# Reading a minibinder's interface with a bacterial kinase

The target is a bacterial kinase, possibly just one domain of it. Its binding site lies across several β-strands and their neighboring loops.

Target sequence: MRLEKVQDALKRKKIEYSYTEEDGCGSIDFMFRGVRYHVWEYEDNGWGVEANLRNAGRSEEIEGDYDTILSEEILSWPDMIS

The starting design, a 66-residue minibinder: MRLIRPIAKEDFTGEYHLAALFRDDNGRLIRIEVRITEEEFLYWDALIREKRYTYDMIRNFLEEKQ

A model of the two together, with the target as the first chain:
Amino acid sequence: MRLEKVQDALKRKKIEYSYTEEDGCGSIDFMFRGVRYHVWEYEDNGWGVEANLRNAGRSEEIEGDYDTILSEEILSWPDMIS
Amino acid sequence: MRLIRPIAKEDFTGEYHLAALFRDDNGRLIRIEVRITEEEFLYWDALIREKRYTYDMIRNFLEEKQ
């Protein structure tokens, strides 16, 4: 199980998501407020993710502690779904 | 351009996708994702899990679907 902090943040916000894991890499896809988001791990001379949670929905690479970084981003999102 | 990781997925809405991450010659990450049928998903999911795919197989399929 990978991306555990991101998964926990999504569960805390009650956001439905899909998690898959293949060849040791985790992938998360979900929809929030009508926008498709993703967090896809990769290993290419080090670990990283390709995600669109920040940067106005644009794709970005994140290295380092991306699980913490992206979980904190999700937890910062308002609970506005009625 | 080189292939980093292919991914076959069923999302939470029941749609199926084939996606891949590539690294271009400038070191930039490229993400390509296309919607596929359930039959195509079962095919690609098996090949990916068994590591029986090549760069050309993935690249050509994604380009034909785009």

On the target, the site surrounds His38, Trp40 and Tyr42 with acidic residues, including Glu22, Asp29, Asp44, Glu50 and Glu61. Every structure and binding effect here is a computed prediction, with no measurement behind it.

Each variant edits the reference, meaning the best binder design so far, and replaces it only by outperforming it.

## 1. Position 12

The binder's loop residue Phe12 rests against target Phe30 and Met31. What happens with valine in place of Phe12?

The modelled interaction gets stronger, and this variant becomes the reference. Valine meets target Glu16 and Tyr17 instead, suggesting that a compact hydrophobic group finds a better seat there.

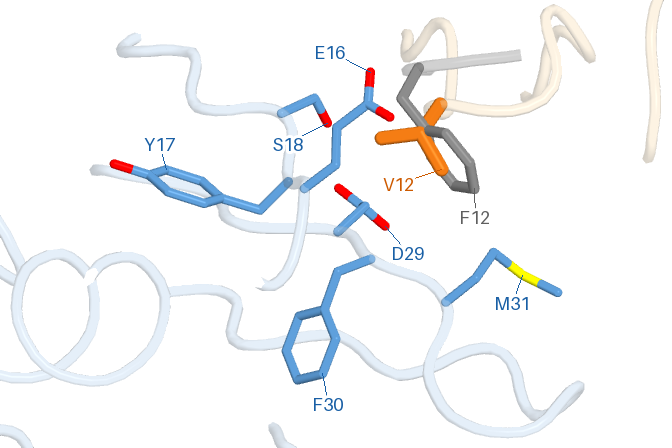
Valine in place of Phe12 near target Glu16, Tyr17, Phe30 and Met31, with the old side chain gray, the new one orange and target residues blue. The close-ups each come from a single predicted structure, whose polar contacts are dashed; the discussion ignores those that don't recur across predictions.

## 2. Position 13

Next along the loop, Thr13 makes no lasting target contact. Does methionine in place of Thr13 matter?

Predicted affinity is essentially unchanged, so the reference stays. Methionine finds no steady partner either. A new hydrogen bond from binder Arg49 to the backbone of target Glu21 brings no evident benefit.

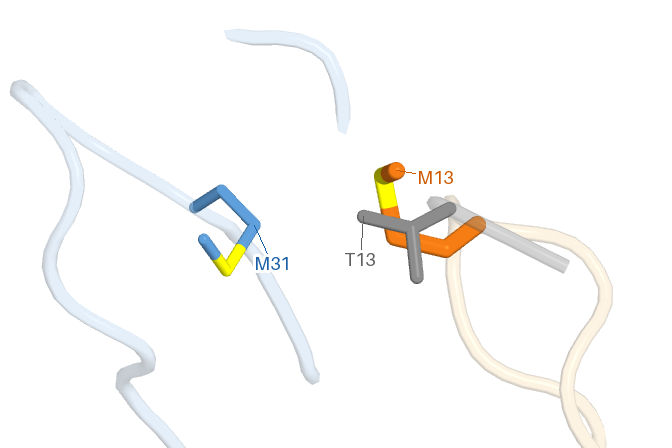
Methionine in place of Thr13, with target Met31.

## 3. Position 8

Ala8, in the binder's first strand, has no regular partner on the target. What does asparagine in place of Ala8 do?

The modelled interface improves, and the edit is kept. Asparagine also stays clear of the target. Binder Arg5 gains contact with target Tyr42 but loses its hydrogen bond to the Cys25 backbone, and binder Lys51 stops nestling against target Asp23. These shifts do not clearly explain the gain.

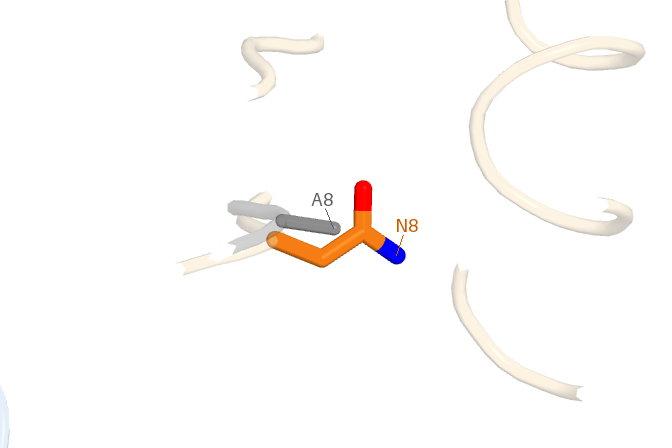
Asparagine in place of Ala8, with no target residue near enough to draw.

## 4. Positions 44 and 51

The binder's helical Trp44 has no steady target contact, while loop residue Lys51 forms a salt bridge with target Asp23. How does leucine in place of Trp44 fare alongside arginine in place of Lys51?

Predicted affinity is lower. Arginine preserves the bridge and leucine remains uninvolved, while binder Arg5 leaves target Tyr42. Tryptophan may support the binder's fold, but neither edit can be singled out.

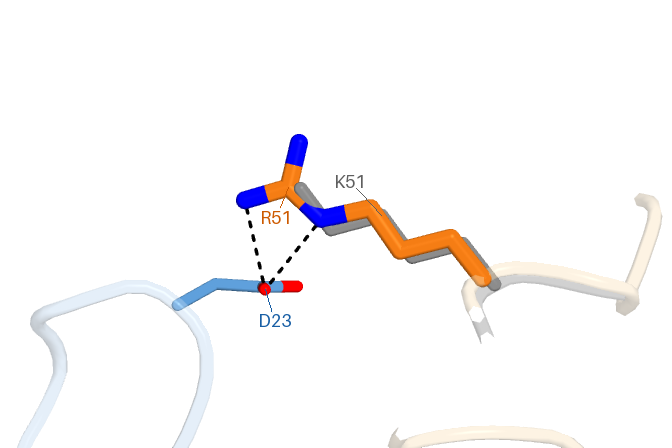
Arginine in place of Lys51, with target Asp23.

## 5. Positions 4 and 29

Ile4, in the first strand, lies against target Tyr42 and Asp44; Leu29, in the third, touches target Tyr42, Glu50 and Glu61. What follows from arginine in place of both Ile4 and Leu29?

The modelled interface deteriorates sharply, and the binder has no reliable placement. Despite the nearby acids, one or both positions probably need hydrophobic contact with the tyrosine more than extra charge.

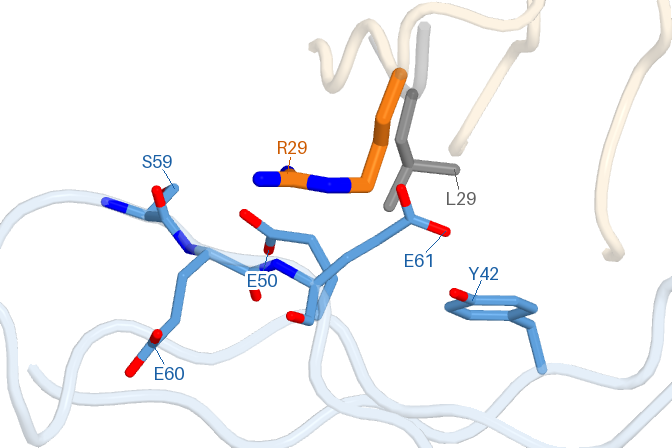
Arginine in place of Leu29, laid onto the earlier design's pose, with target Tyr42, Glu50 and Glu61.

## 6. Positions 2 and 23

Arg2, in the first strand, forms a salt bridge with target Asp44, and Arg23, in the second, pairs with target Asp44 and Glu61. What of leucine in place of Arg2 with glutamine in place of Arg23?

This variant is expected to be a much weaker binder, and its pose is uncertain. Neutral side chains cannot form those bridges, a likely cause, although each arginine's share is unknown.

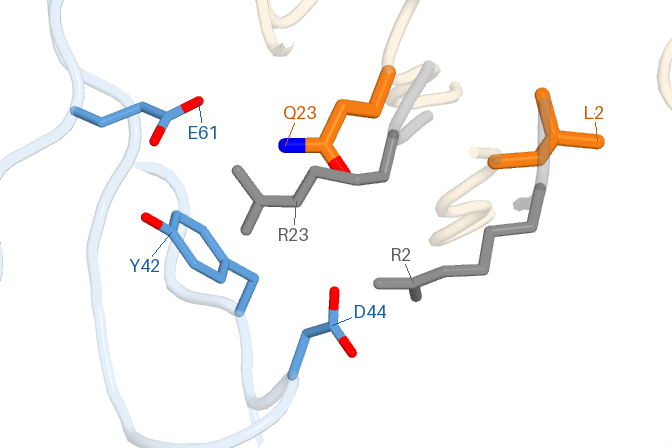
Leucine in place of Arg2 and glutamine in place of Arg23, with target Tyr42, Asp44 and Glu61.

## 7. Position 21

From the second strand, Leu21 contacts target Trp40, Tyr42 and Glu50. How does arginine in place of Leu21 perform?

Predicted affinity is far lower, and no dependable binding arrangement emerges. Burying a long, charged side chain against the aromatic rings probably costs more than pairing with the glutamate could repay.

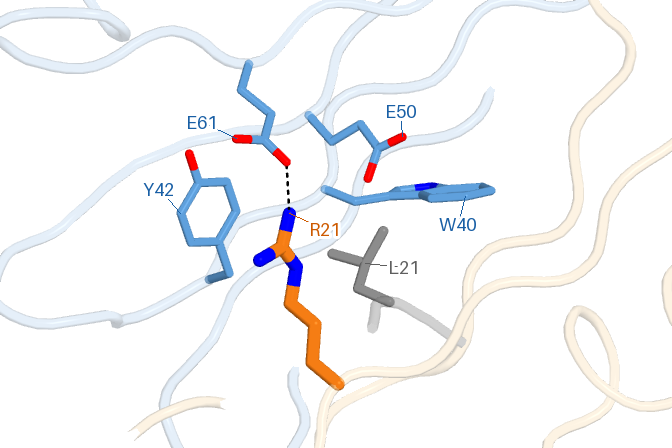
Arginine in place of Leu21, with target Trp40, Tyr42, Glu50 and Glu61.

## 8. Position 29

Leu29 sits against target Tyr42, Glu50 and Glu61. What is the effect of phenylalanine in place of Leu29?

The modelled interaction gets weaker. The ring still reaches target Tyr42 and Glu61 but misses Glu50. Hydrophobicity alone seems insufficient here, and leucine's branched shape probably fits better.

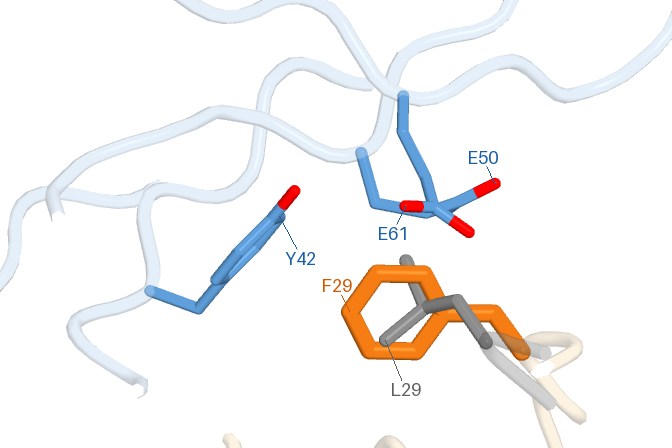
Phenylalanine in place of Leu29, with target Tyr42, Glu50 and Glu61.

## 9. Positions 6 and 45

Pro6, in the first strand, only grazes target Glu22, and the binder's helical Asp45 lies near that same acid. What comes of leucine in place of Pro6 with lysine in place of Asp45?

Predicted affinity is higher, and both edits enter the reference. Leucine still just brushes Glu22, and lysine has no steady partner. Binder Arg5 gains a hydrogen bond to the target's Gly26 backbone and contact with Glu41, and binder Ile7 reaches target Ser27, though binder Arg31 loses its salt bridge to target Glu50. Relief of charge repulsion, a more regular strand without proline, or both could be responsible.

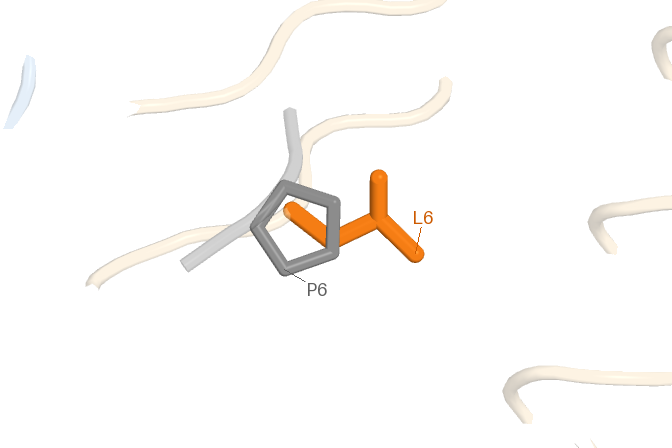
Leucine in place of Pro6, with no target residue within drawing range.

## 10. Position 43

Tyr43, in the binder's helix, has no persistent target contact. Does phenylalanine in place of Tyr43 change anything?

The modelled interaction holds about level, and the edit is not adopted. Phenylalanine likewise stays off the target, so the hydroxyl appears unimportant to the interface.

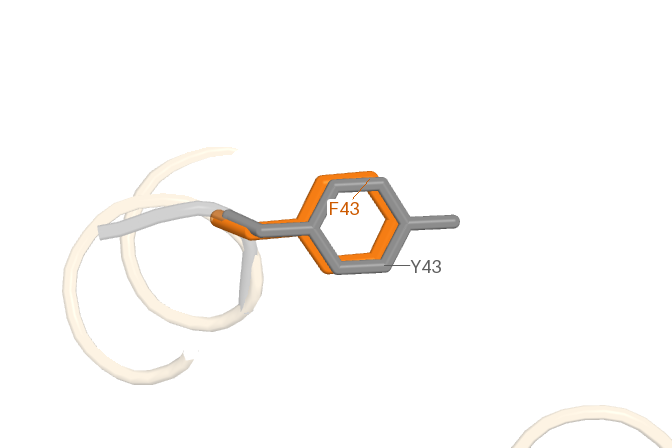
Phenylalanine in place of Tyr43, with no target residue close enough to show.

## 11. Position 31

Arg31, in the third strand, hydrogen-bonds to target His38 and lies along His38, Trp40 and Glu50. How does lysine in place of Arg31 compare?

The modelled interface deteriorates. Lysine keeps those neighbors but hydrogen-bonds to target Ser59 instead, and binder Arg5 and Ile7 shed some contacts. Arginine's flat guanidinium group may suit this aromatic spot in a way that charge alone cannot.

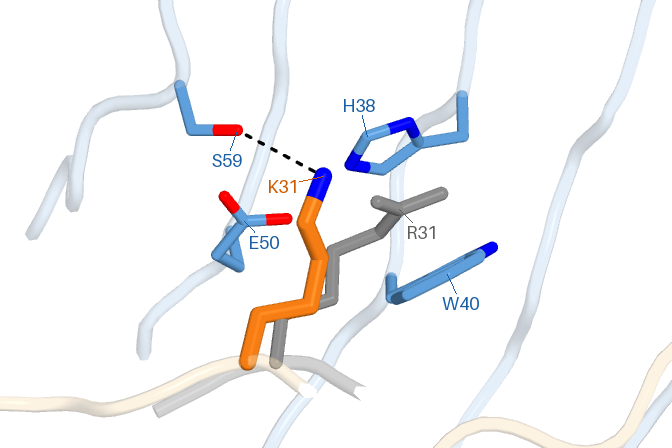
Lysine in place of Arg31, with target His38, Trp40, Glu50 and Ser59.

## 12. Position 12

Val12 leans on target Glu16 and Tyr17. What results from glycine in place of Val12?

A much weaker binder is expected. Glycine holds no steady target contact and may loosen the loop. Valine's advantage over phenylalanine therefore seems to come from fit rather than smallness alone.

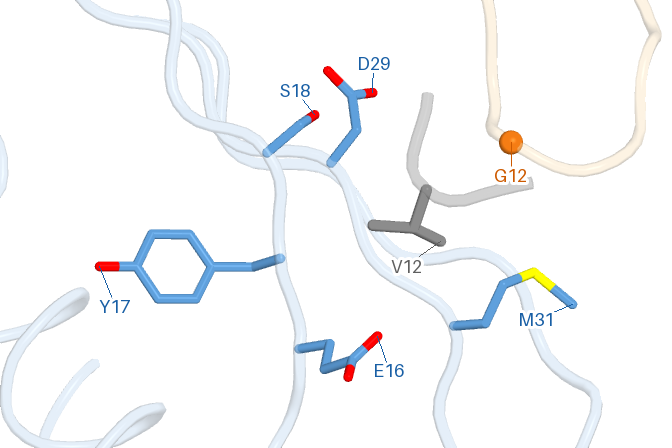
Glycine in place of Val12, with target Glu16, Tyr17 and Met31.

## 13. Position 10

Glu10, in the first strand, makes glancing contact with target Ser18. Where does asparagine in place of Glu10 lead?

Predicted affinity is lower. Asparagine skims the serine just as glutamate does, so the contacts leave this loss unexplained.

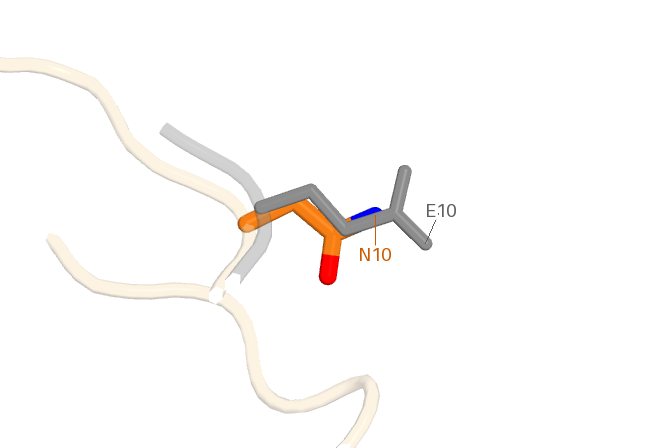
Asparagine in place of Glu10, with no target residue near enough to appear.

## 14. Positions 23 and 31

Arg23 forms salt bridges with target Asp44 and Glu61, while Arg31 engages target His38, Trp40 and Glu50. What about tyrosine in place of Arg23 with tryptophan in place of Arg31?

The modelled interaction gets far weaker, leaving the binder's position in doubt. The edits remove positive charge facing an acidic surface and introduce rigid rings; either change of residue could drive the loss.

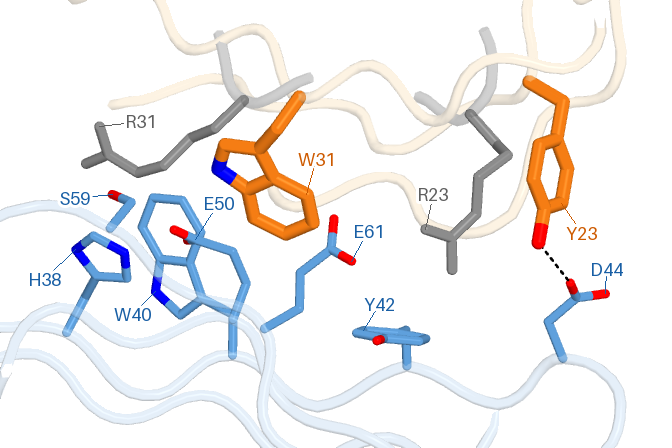
Tyrosine in place of Arg23 and tryptophan in place of Arg31, with target His38, Trp40, Asp44, Glu50 and Glu61.

## 15. Position 19

Ala19, in the second strand, sits against target Trp40. What does leucine in place of Ala19 bring?

Predicted affinity is much lower. Leucine still touches the tryptophan, but binder Arg5 loses contact with target Glu41 and Tyr42, and binder Ile7 with target Ser27. The added bulk probably stops the surfaces from closing.

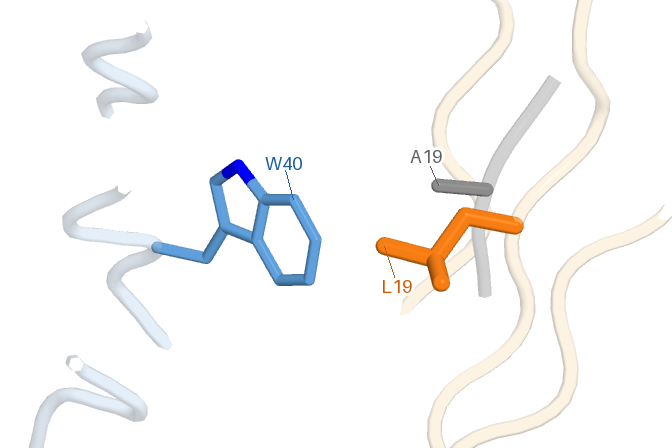
Leucine in place of Ala19, with target Trp40.

## 16. Positions 4 and 13

Ile4 contacts target Tyr42 and Asp44, whereas Thr13 has no steady partner. How does valine in place of Ile4 fare with leucine in place of Thr13?

This variant is expected to be a stronger binder and becomes the reference. Valine retains isoleucine's partners, and leucine lightly touches target Arg36. Binder Arg5 regains its hydrogen bond to the target's Cys25 backbone while leaving Glu41 and Tyr42 unpacked. A subtly better fit is plausible, but the credit cannot be divided.

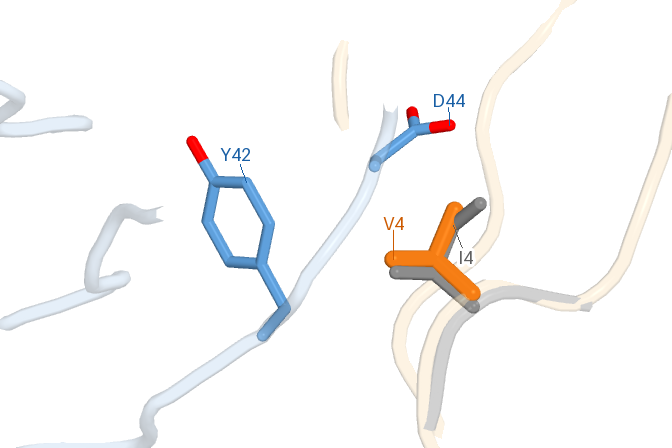
Valine in place of Ile4, with target Tyr42 and Asp44.

## 17. Positions 9 and 19

Lys9, in the first strand, forms a salt bridge with target Asp29, and Ala19 meets target Trp40. What happens with arginine in place of Lys9 and valine in place of Ala19?

The modelled interface deteriorates markedly. Arginine keeps the bridge and adds hydrogen bonds to target Ser18 and Thr20. Valine touches Trp40, but binder Leu21 loses that ring and binder Arg31 loses its hydrogen bond to target His38. Crowding at position 19 would echo the leucine result, though arginine may contribute.

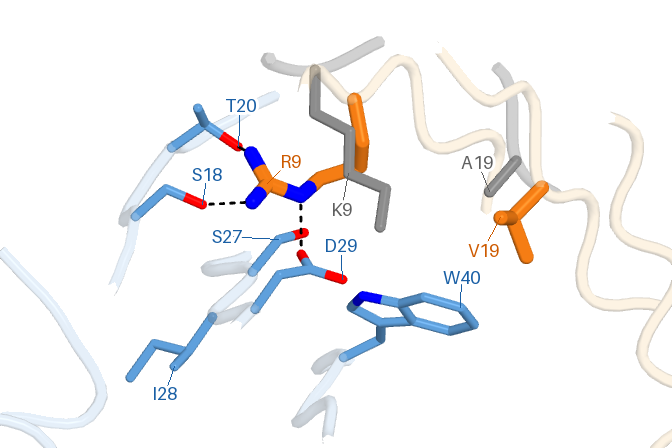
Arginine in place of Lys9 and valine in place of Ala19, with target Ser18, Thr20, Asp29 and Trp40.

## What this target wants

Variant 16 is the best overall, carrying Val4, Leu6, Asn8, Val12, Leu13 and Lys45. Its predicted affinity is far higher than the starting design's, and its interface is modelled with confidence.

Final sequence: MRLVRLINKEDVLGEYHLAALFRDDNGRLIRIEVRITEEEFLYWKALIREKRYTYDMIRNFLEEKQ

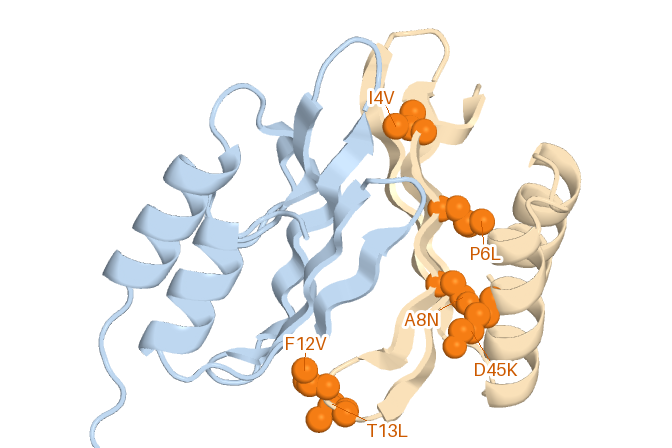
The whole final complex, with the target pale blue, the binder pale orange and side chains that differ from the start as orange spheres.

The predictions favor a closely fitted hydrophobic center over target Trp40 and Tyr42, made of the binder's Val4, Ile7, Ala19, Leu21 and Leu29. They prefer alanine at position 19, leucine at 21 and 29, and a compact hydrophobic side chain at 12, beside target Glu16 and Tyr17.

Around that center, the favored design matches acids with positive charges: binder Arg2 and Arg23 at target Asp44, Arg23 also at Glu61, Lys9 at Asp29 and Arg5 at Glu22. Binder Arg5 also hydrogen-bonds to the target backbone, and binder Asp11 pairs with target Arg36. Not all of these pairings are tested individually. At binder position 31, facing target His38 and Trp40, arginine is preferred over lysine.

The predictions disfavor charge in the hydrophobic center, extra bulk at binder positions 19 and 29, glycine at 12, asparagine at 10, and paired edits that strip away the interface arginines.